The target is a bacterial PTS EIIA type-2 domain-containing protein, and the sequence shown may be just one domain of it. The binder is a nanobody.

Target: MKIDEILKKESVIPDLAGKNKPEVIKEMAQCLKKNNIIKNDQALFETLMEREKLGSTGIGENVAIPHGKSDEVTKIITVFARSLNGVDFESLDQKPVHFVCMVIAPAHSTGQHLKVLARISRLFKNQGLREGVLKSENSDAIYSILLEEDSKFI

Starting nanobody: QVQLQESGGGLVQAGGSLRLSCAASGRTSSVDKYGWFRQAPGTEREFVAAIYPSVDYTYYADSVKGRFTISIDKAKNTVYLQMNSLKPEDTAVYYCAAKDVNNLRNIFQYWGQGTQVTVSS

Predicted complex (target, then binder):
């Protein structure tokens, strides 16, 4: 499943205001509500935070992939966010997070989101992509770089 | 600089309740998380509970889930720990802690002097 199938241009946040994990997750859930993708951003926030209790999704190298299920969506959707100054996401390597990709799967999903998580993780192992995203002027530039790099995978 | 002052400790029988208070002063606007920790004699300090005031999000150590509740009165900059169904193993000095918003590592920089809680059987 390619990034352009699951990420809308309007769901790219070029600079997060949040400074810590719950603030960022709340801000990104609110983005989905603002874009009329979901109605209950508070319930989504709570679901995502419950998943974080099992272990931080800050997987290292400045990347976090918060994820969960929602009965408000019929297909996998994502929100991508950059933090220029960094976020305390309680990351496993105890380093700040600059790249957050939230993944929301339908409530009845049987694991398709795991492929999306793996694809995002693979994309962000590329140091050139991470540097290019940080240097991007705006959300449109971020979106273009993500799609360009993703086009290199089947 | 943030200063933290705990109060409300004391002696209570098992099954009883206490409410601890932590008055925060100084540059409290720079605090993004408050926590409670405890230390019994001869042990390492252990995590009890934390709150992120900006989003009112709380989390707890497994040993206290369902019995303890952390909360904050933002107007008074006072953090509370409501301790119910107290057990003798809850006996410890309880410390309030605060984390600076600019510290991107999940560690607490400011600590109170502690308040003694003693739970008798």
């Amino acid at each position: 499943m390619k990034i352009d199938e699951i990420l809308k241009k309007e769901s790219v946040i070029p600079d997060l205001a949040g400074k810590n994990k719950p603030e960022v997750i709340k801000e990104m859930a609110q983005c989905l509500k603002k874009n009329n993708i979901i109605k209950n951003d508070q319930a989504l926030f709570e679901t995502l935070m419950e998943r974080e209790k099992l272990g931080s999704t800050g997987i290292g190298e400045n990347v976090a992939i918060p994820h969960g299920k929602s009965d408000e969506v019929t297909k996998i959707i994502t929100v991508f966010a950059r933090s220029l100054n960094g976020v305390d996401f309680e990351s496993l390597d105890q380093k700040p997070v600059h790249f957050v990709c939230m993944v929301i799967a339908p409530a009845h999903s049987t694991g398709q989101h795991l492929k999306v998580l793996a694809r995002i993780s693979r994309l962000f192992k590329n140091q050139g992509l991470r540097e290019g995203v940080l240097k991007s002027e705006n959300s449109d530039a971020i979106y273009s770089i993500l799609l360009e790099e993703d086009s290199k995978f089947i | 600089q943030v200063q933290l002052q705990e109060s409300g400790g004391g002696l209570v029988q098992a099954g009883g309740s206490l409410r601890l208070s932590c008055a925060a002063s100084g540059r409290t606007s720079s605090v993004d998380k408050y926590g409670w920790f405890r230390q019994a004699p001869g042990t390492e300090r252990e995590f009890v509970a934390a709150i992120y005031p900006s989003v009112d999000y709380t989390y707890y150590a497994d040993s206290v889930k369902g019995r303890f509740t952390i909360s904050i009165d933002k107007a008074k900059n006072t953090v509370y720990l409501q301790m119910n169904s107290l057990k003798p193993e809850d006996t410890a000095v309880y410390y309030c802690a605060a984390k600076d918003v600019n510290n991107l590592r999940n560690i607490f920089q400011y600590w109170g002097q502690g308040t003694q809680v003693t739970v008798s059987s």

The site on the target combines helix residues (P22, E23, K26, F45, M49 and K53) with loop residues (K19, N20, N85 to D88, E90, Q94 and P96). Numbering runs sequentially along each chain, without any antibody scheme. All structures and binding effects here are model predictions, and experiments might disagree. Every mutation is in the nanobody, and each mutant is compared with the parent sequence, meaning the best design so far.

What does D32F+Y57S do?

Prediction: a loss. In the parent sequence, D32 in CDR1 hydrogen bonds to target N20, while Y57 in CDR2 rests against target P22 and M49. Phenylalanine cannot make that bond, and serine offers little hydrophobic surface. The mutant has no reliable placement on the target, and either mutation could be responsible.

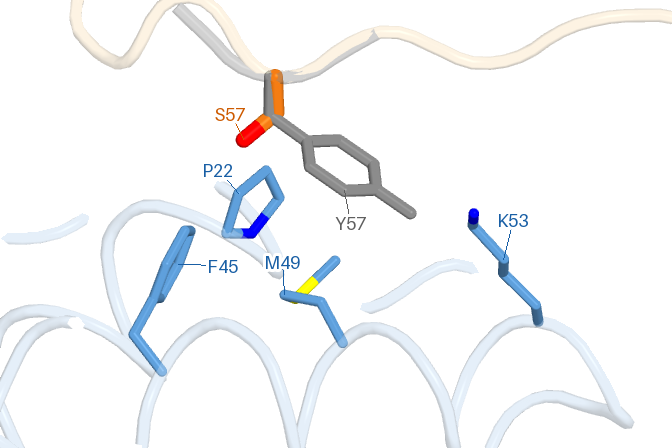
Y57S laid onto the parent pose near target P22, F45, M49 and K53, with the old side chain gray, the new one orange and target residues blue. These views use one predicted model apiece and draw its polar contacts as dashes; a bond that most other predictions lack is treated as absent in the text.

How does V55K+K99Y fare?

Prediction: a loss, with the binding position left uncertain. V55 in CDR2 nestles against target P22, E23 and K26, and K99 in CDR3 forms a salt bridge with target D88. The pair puts a positive charge near K26 and removes the one facing D88, and both could hurt.

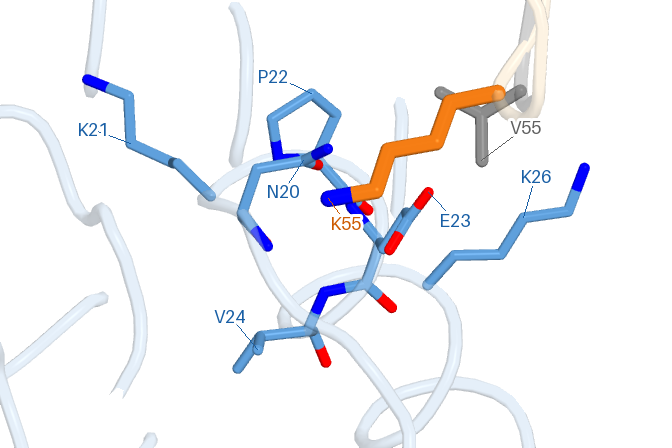
V55K laid onto the parent pose near target P22, E23 and K26.

What about Y52N+Y59D in CDR2?

Prediction: a loss, and no dependable pose. Y52 lies against target N20 and P22 and hydrogen bonds to target E90, which Y59 only grazes. Losing the better-connected ring at 52 is a plausible cause, though the pair cannot establish that.

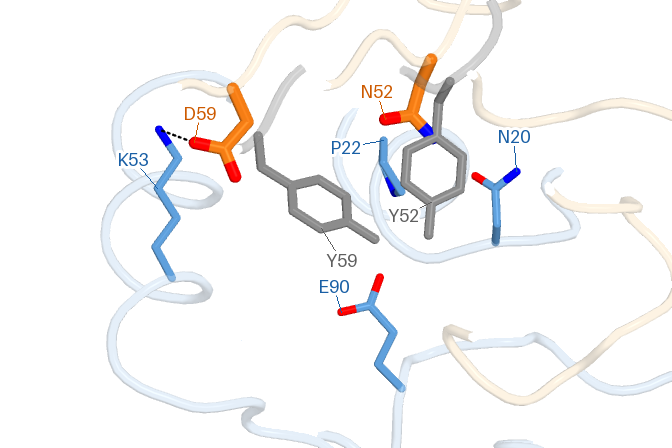
Y52N+Y59D with target N20, P22, K53 and E90.

What happens with Y59E?

Prediction: a gain, so Y59E joins the parent sequence. The new glutamate sits near target E90, where like charges should repel, so its own contact does not explain the result. The benefit may be indirect: in CDR3, L104 now touches target D88, and N106 makes a backbone hydrogen bond with that same residue.

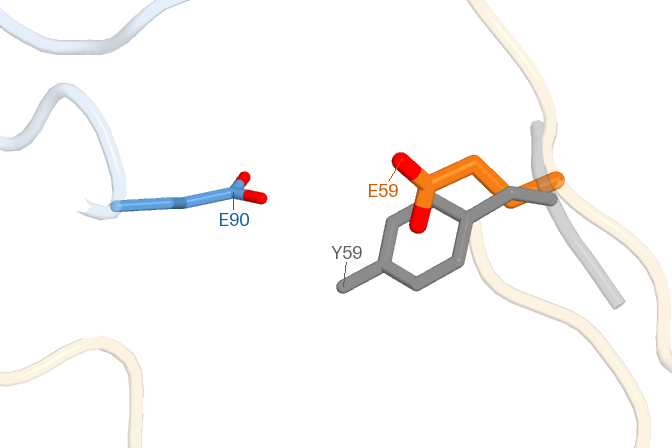
Y59E beside target E90.

How does CDR3 respond to L104N+N106Q?

Prediction: a large loss. L104 leans on target D88 and P96, while N106 bonds to D88 and touches target E90. With a polar amide replacing the leucine and a longer one at 106, the nanobody cannot be placed with confidence. Lost hydrophobic contact may contribute, but the two effects are entangled.

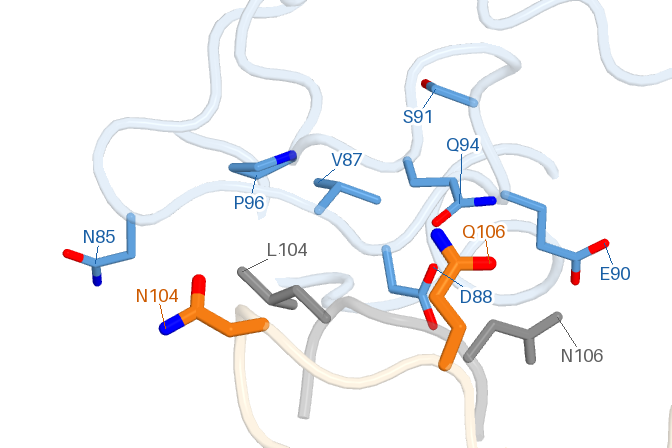
L104N+N106Q laid onto the parent pose near target D88, E90 and P96.

What comes of S54G+V101S?

Prediction: a gain, and both mutations are carried forward. S54 in CDR2 hydrogen bonds to target E23, and V101 in CDR3 rests on target K19; their smaller replacements only brush those partners. K99 settles more closely against target D88, while L104 and N106 give up their contacts with it. These contacts offer no clear explanation, and neither mutation can take the credit alone.

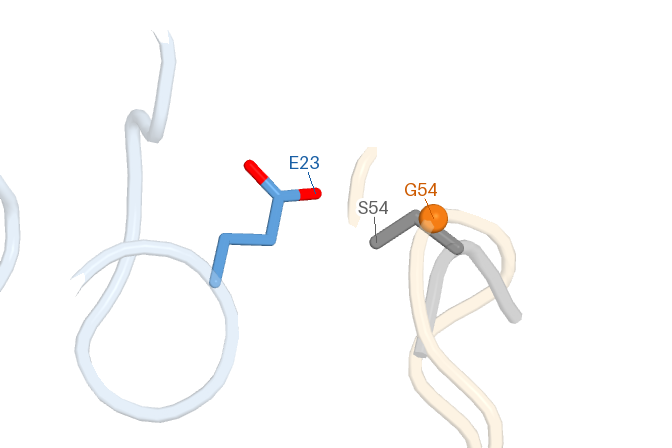
S54G beside target E23.

Where does D32T+Y57D lead?

Prediction: a large loss, with no trustworthy pose. Y57 in the current parent sequence covers target P22, F45 and M49, a nonpolar patch that should suit a charged aspartate poorly. Threonine at 32 may also disturb the hydrogen bond to target N20.

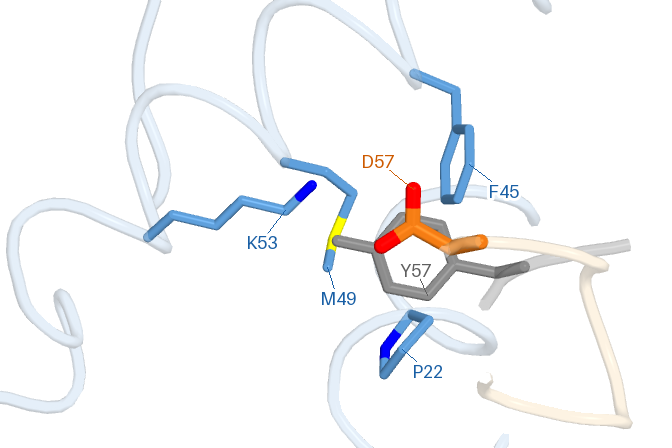
Y57D with target P22, F45, M49 and K53.

What is the effect of N106H?

Prediction: a gain, which updates the parent sequence. The asparagine touches only target E90. Histidine keeps that contact, lies against target D88 and hydrogen bonds to it, and L104 regains its own contact with D88. A ring that can also donate a hydrogen bond seems well matched to this acidic loop.

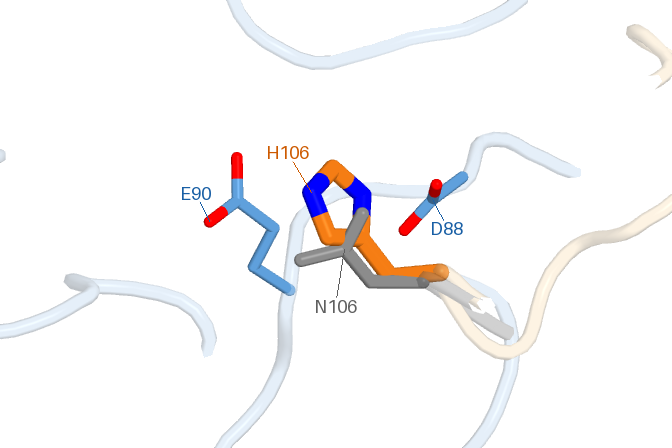
N106H with target D88 and E90.

How about lysine at both positions in Y57K+H106K?

Prediction: a large loss. The mutant gives up the tyrosine over target P22, F45 and M49 and the histidine at target D88 and E90, and its placement becomes unreliable. Lysine might seem a natural partner for those acids, but any benefit could be masked by the charge introduced at the nonpolar patch.

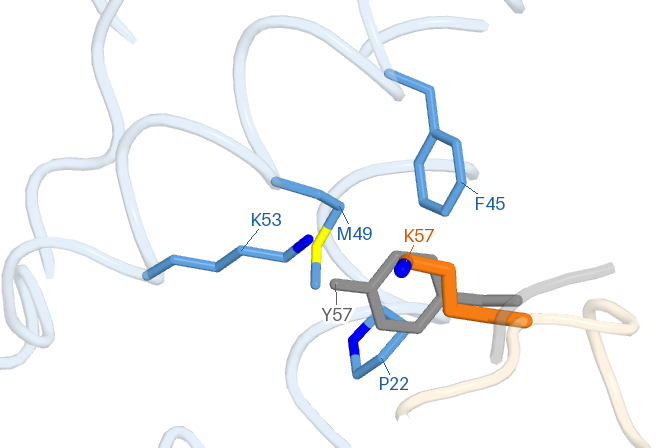
Y57K with target P22, F45, M49 and K53.

What does Y52K do on its own?

Prediction: a large loss, leaving the pose in doubt. Y52 lies against target N20 and P22, and a flexible, charged chain probably cannot replace its flat ring. Acidic target residues are nearby, yet the positive charge does not appear to compensate.

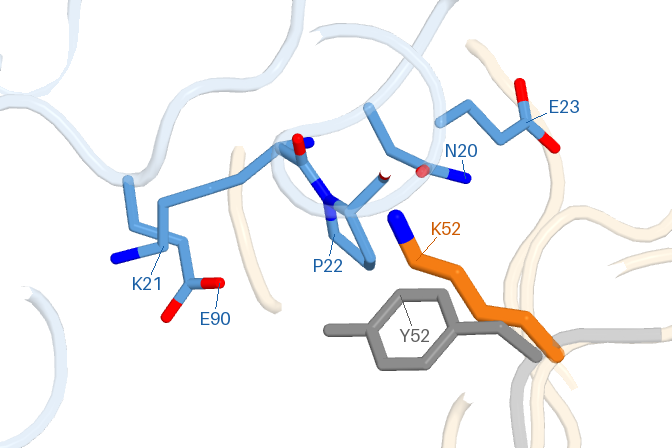
Y52K laid onto the parent pose near target N20, P22, E23 and E90.

What follows from H106V?

Prediction: a large loss. Valine still touches target E90, but it neither reaches target D88 nor has a side chain able to hydrogen bond. L104 also lets go of target G86 and V87, suggesting that histidine helps seat the neighboring part of CDR3.

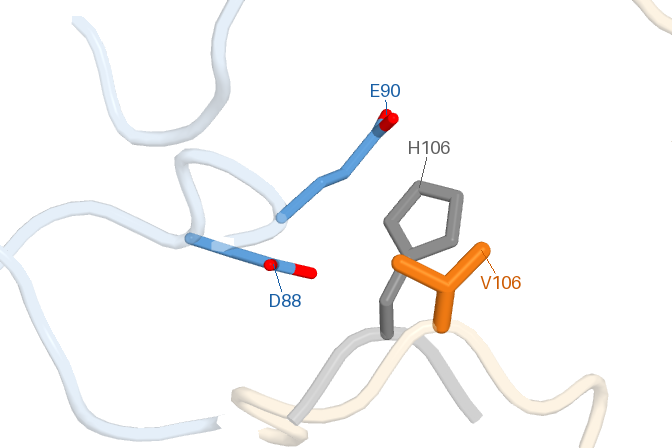
H106V with target D88 and E90.

How does K99G+L104F turn out?

Prediction: a loss. Phenylalanine keeps the leucine's contacts with target G86, V87, D88 and P96, but glycine abandons the salt bridge to D88, and H106 loses its hold there too. Nanobody K33 picks up a salt bridge to D88, while D32 moves near the like charge of target E23 and E59 leaves target E90. The contacts point toward K99G as the cause, without isolating it.

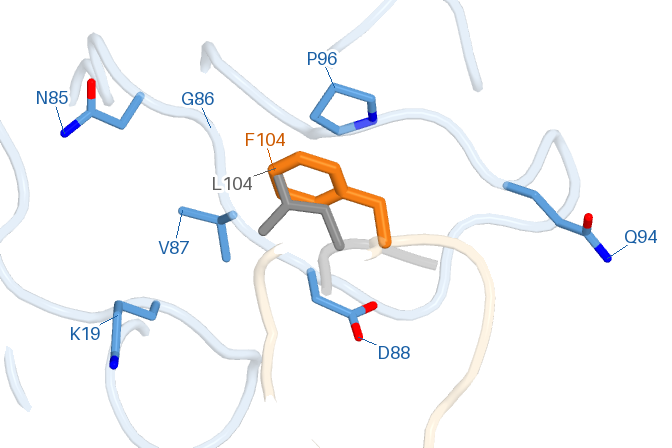
L104F with target G86, V87, D88 and P96.

What about L104I?

Prediction: essentially no change, and the parent sequence keeps its leucine. Isoleucine retains target D88 and P96 and trades G86 and V87 for target K95. A hydrophobic side chain of the same size apparently serves about as well, despite branching differently.

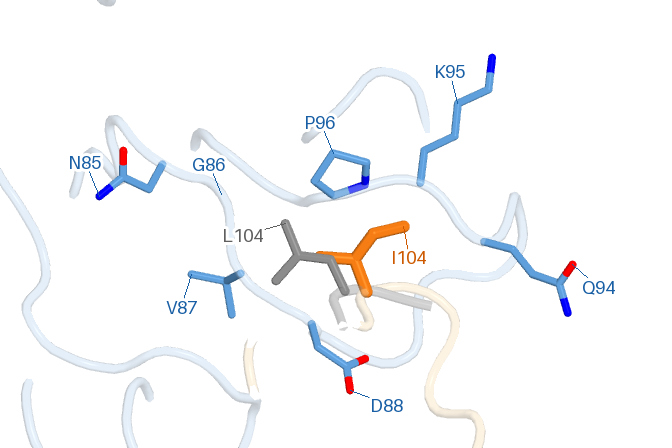
L104I with target G86, V87, D88, K95 and P96.

What happens with Y57I+R105L?

Prediction: a large loss, with no convincing placement. Isoleucine is hydrophobic but lacks the tyrosine's reach across target P22, F45 and M49. R105 in CDR3 only skims target D88 and Q94, although removing its charge near an acidic loop could matter as well.

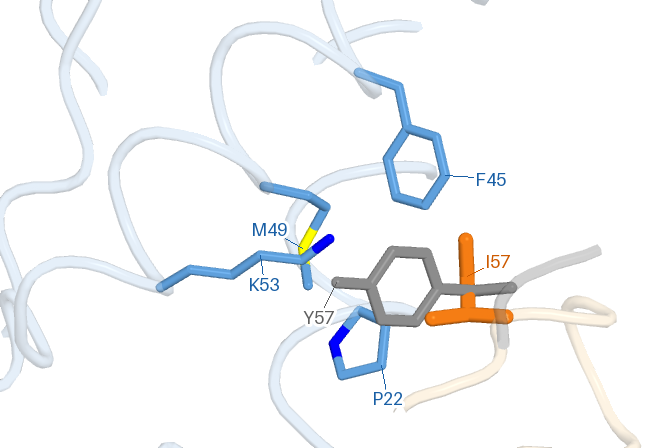
Y57I with target P22, F45, M49 and K53.

How does the interface take K99T+L104N?

Prediction: a large loss, and the nanobody shifts position. K99 had paired with target D88, and L104 had covered target G86, V87, D88 and P96; neither replacement holds a lasting contact. R105 moves onto D88, but D32 loses its hydrogen bond to target N20. Even the like-charge pairings of E59 with target E90 and framework K65 with target K53 disappear. Together, the two original residues seem to anchor the pose.

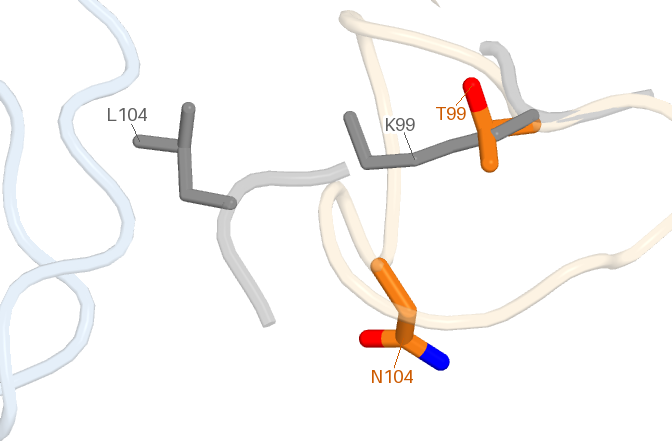
K99T+L104N with the old binder laid onto the new pose, where no target residue is close enough to be drawn.

What does L104R bring?

Prediction: a loss. Arginine hydrogen bonds to the backbone of target N85 and still touches target G86 and P96, but no longer lies against V87 or D88. The new bond apparently does not make up for the fit of a compact hydrophobic side chain.

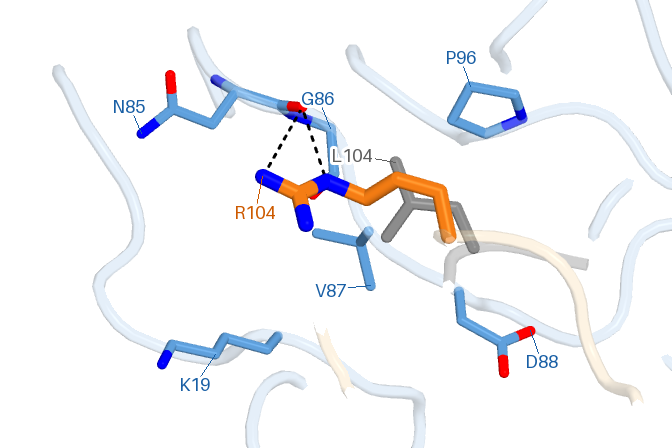
L104R with target N85, G86, V87, D88 and P96.

And what does Y57V do?

Prediction: a loss. Valine keeps contact with target P22 and F45 but falls short of M49. Because this mutation stands alone, it suggests that being hydrophobic is not enough here and that the tyrosine's size matters too.

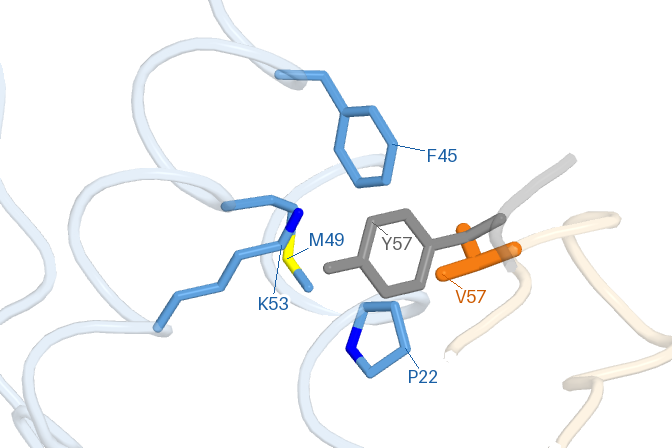
Y57V with target P22, F45, M49 and K53.

The best design overall is the starting nanobody with S54G+Y59E+V101S+N106H. It shows a large predicted gain over the start, and its interface is modelled with confidence.

Final nanobody: QVQLQESGGGLVQAGGSLRLSCAASGRTSSVDKYGWFRQAPGTEREFVAAIYPGVDYTEYADSVKGRFTISIDKAKNTVYLQMNSLKPEDTAVYYCAAKDSNNLRHIFQYWGQGTQVTVSS

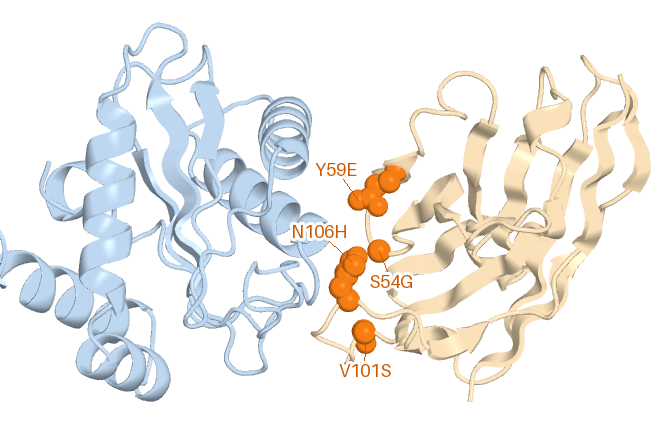
The whole final complex, with the target pale blue, the nanobody pale orange and side chains that differ from the start as orange spheres.

So what does this target want? On the helical side, the predictions favor broad aromatic side chains in CDR2: Y52 against target N20 and P22, and Y57 across target P22, F45 and M49. Nanobody V55 rests on the same helix as P22, and D32 supplies a hydrogen bond to N20, though neither was changed alone.

On the loop side, they favor gathering CDR3 around target D88. That means a hydrogen-bonding histidine at 106, leucine or isoleucine at 104 beside target P96, and probably the salt-bridging lysine at 99, which was only ever replaced alongside another mutation. Glutamate at 59 and the pairing of glycine at 54 with serine at 101 are also favored, for reasons their contacts leave unclear.

The predictions argue against replacing either tyrosine with something small or charged, putting a polar or charged residue at 104, or placing valine at 106. They also give no support to adding positive charge simply because the target has acids nearby.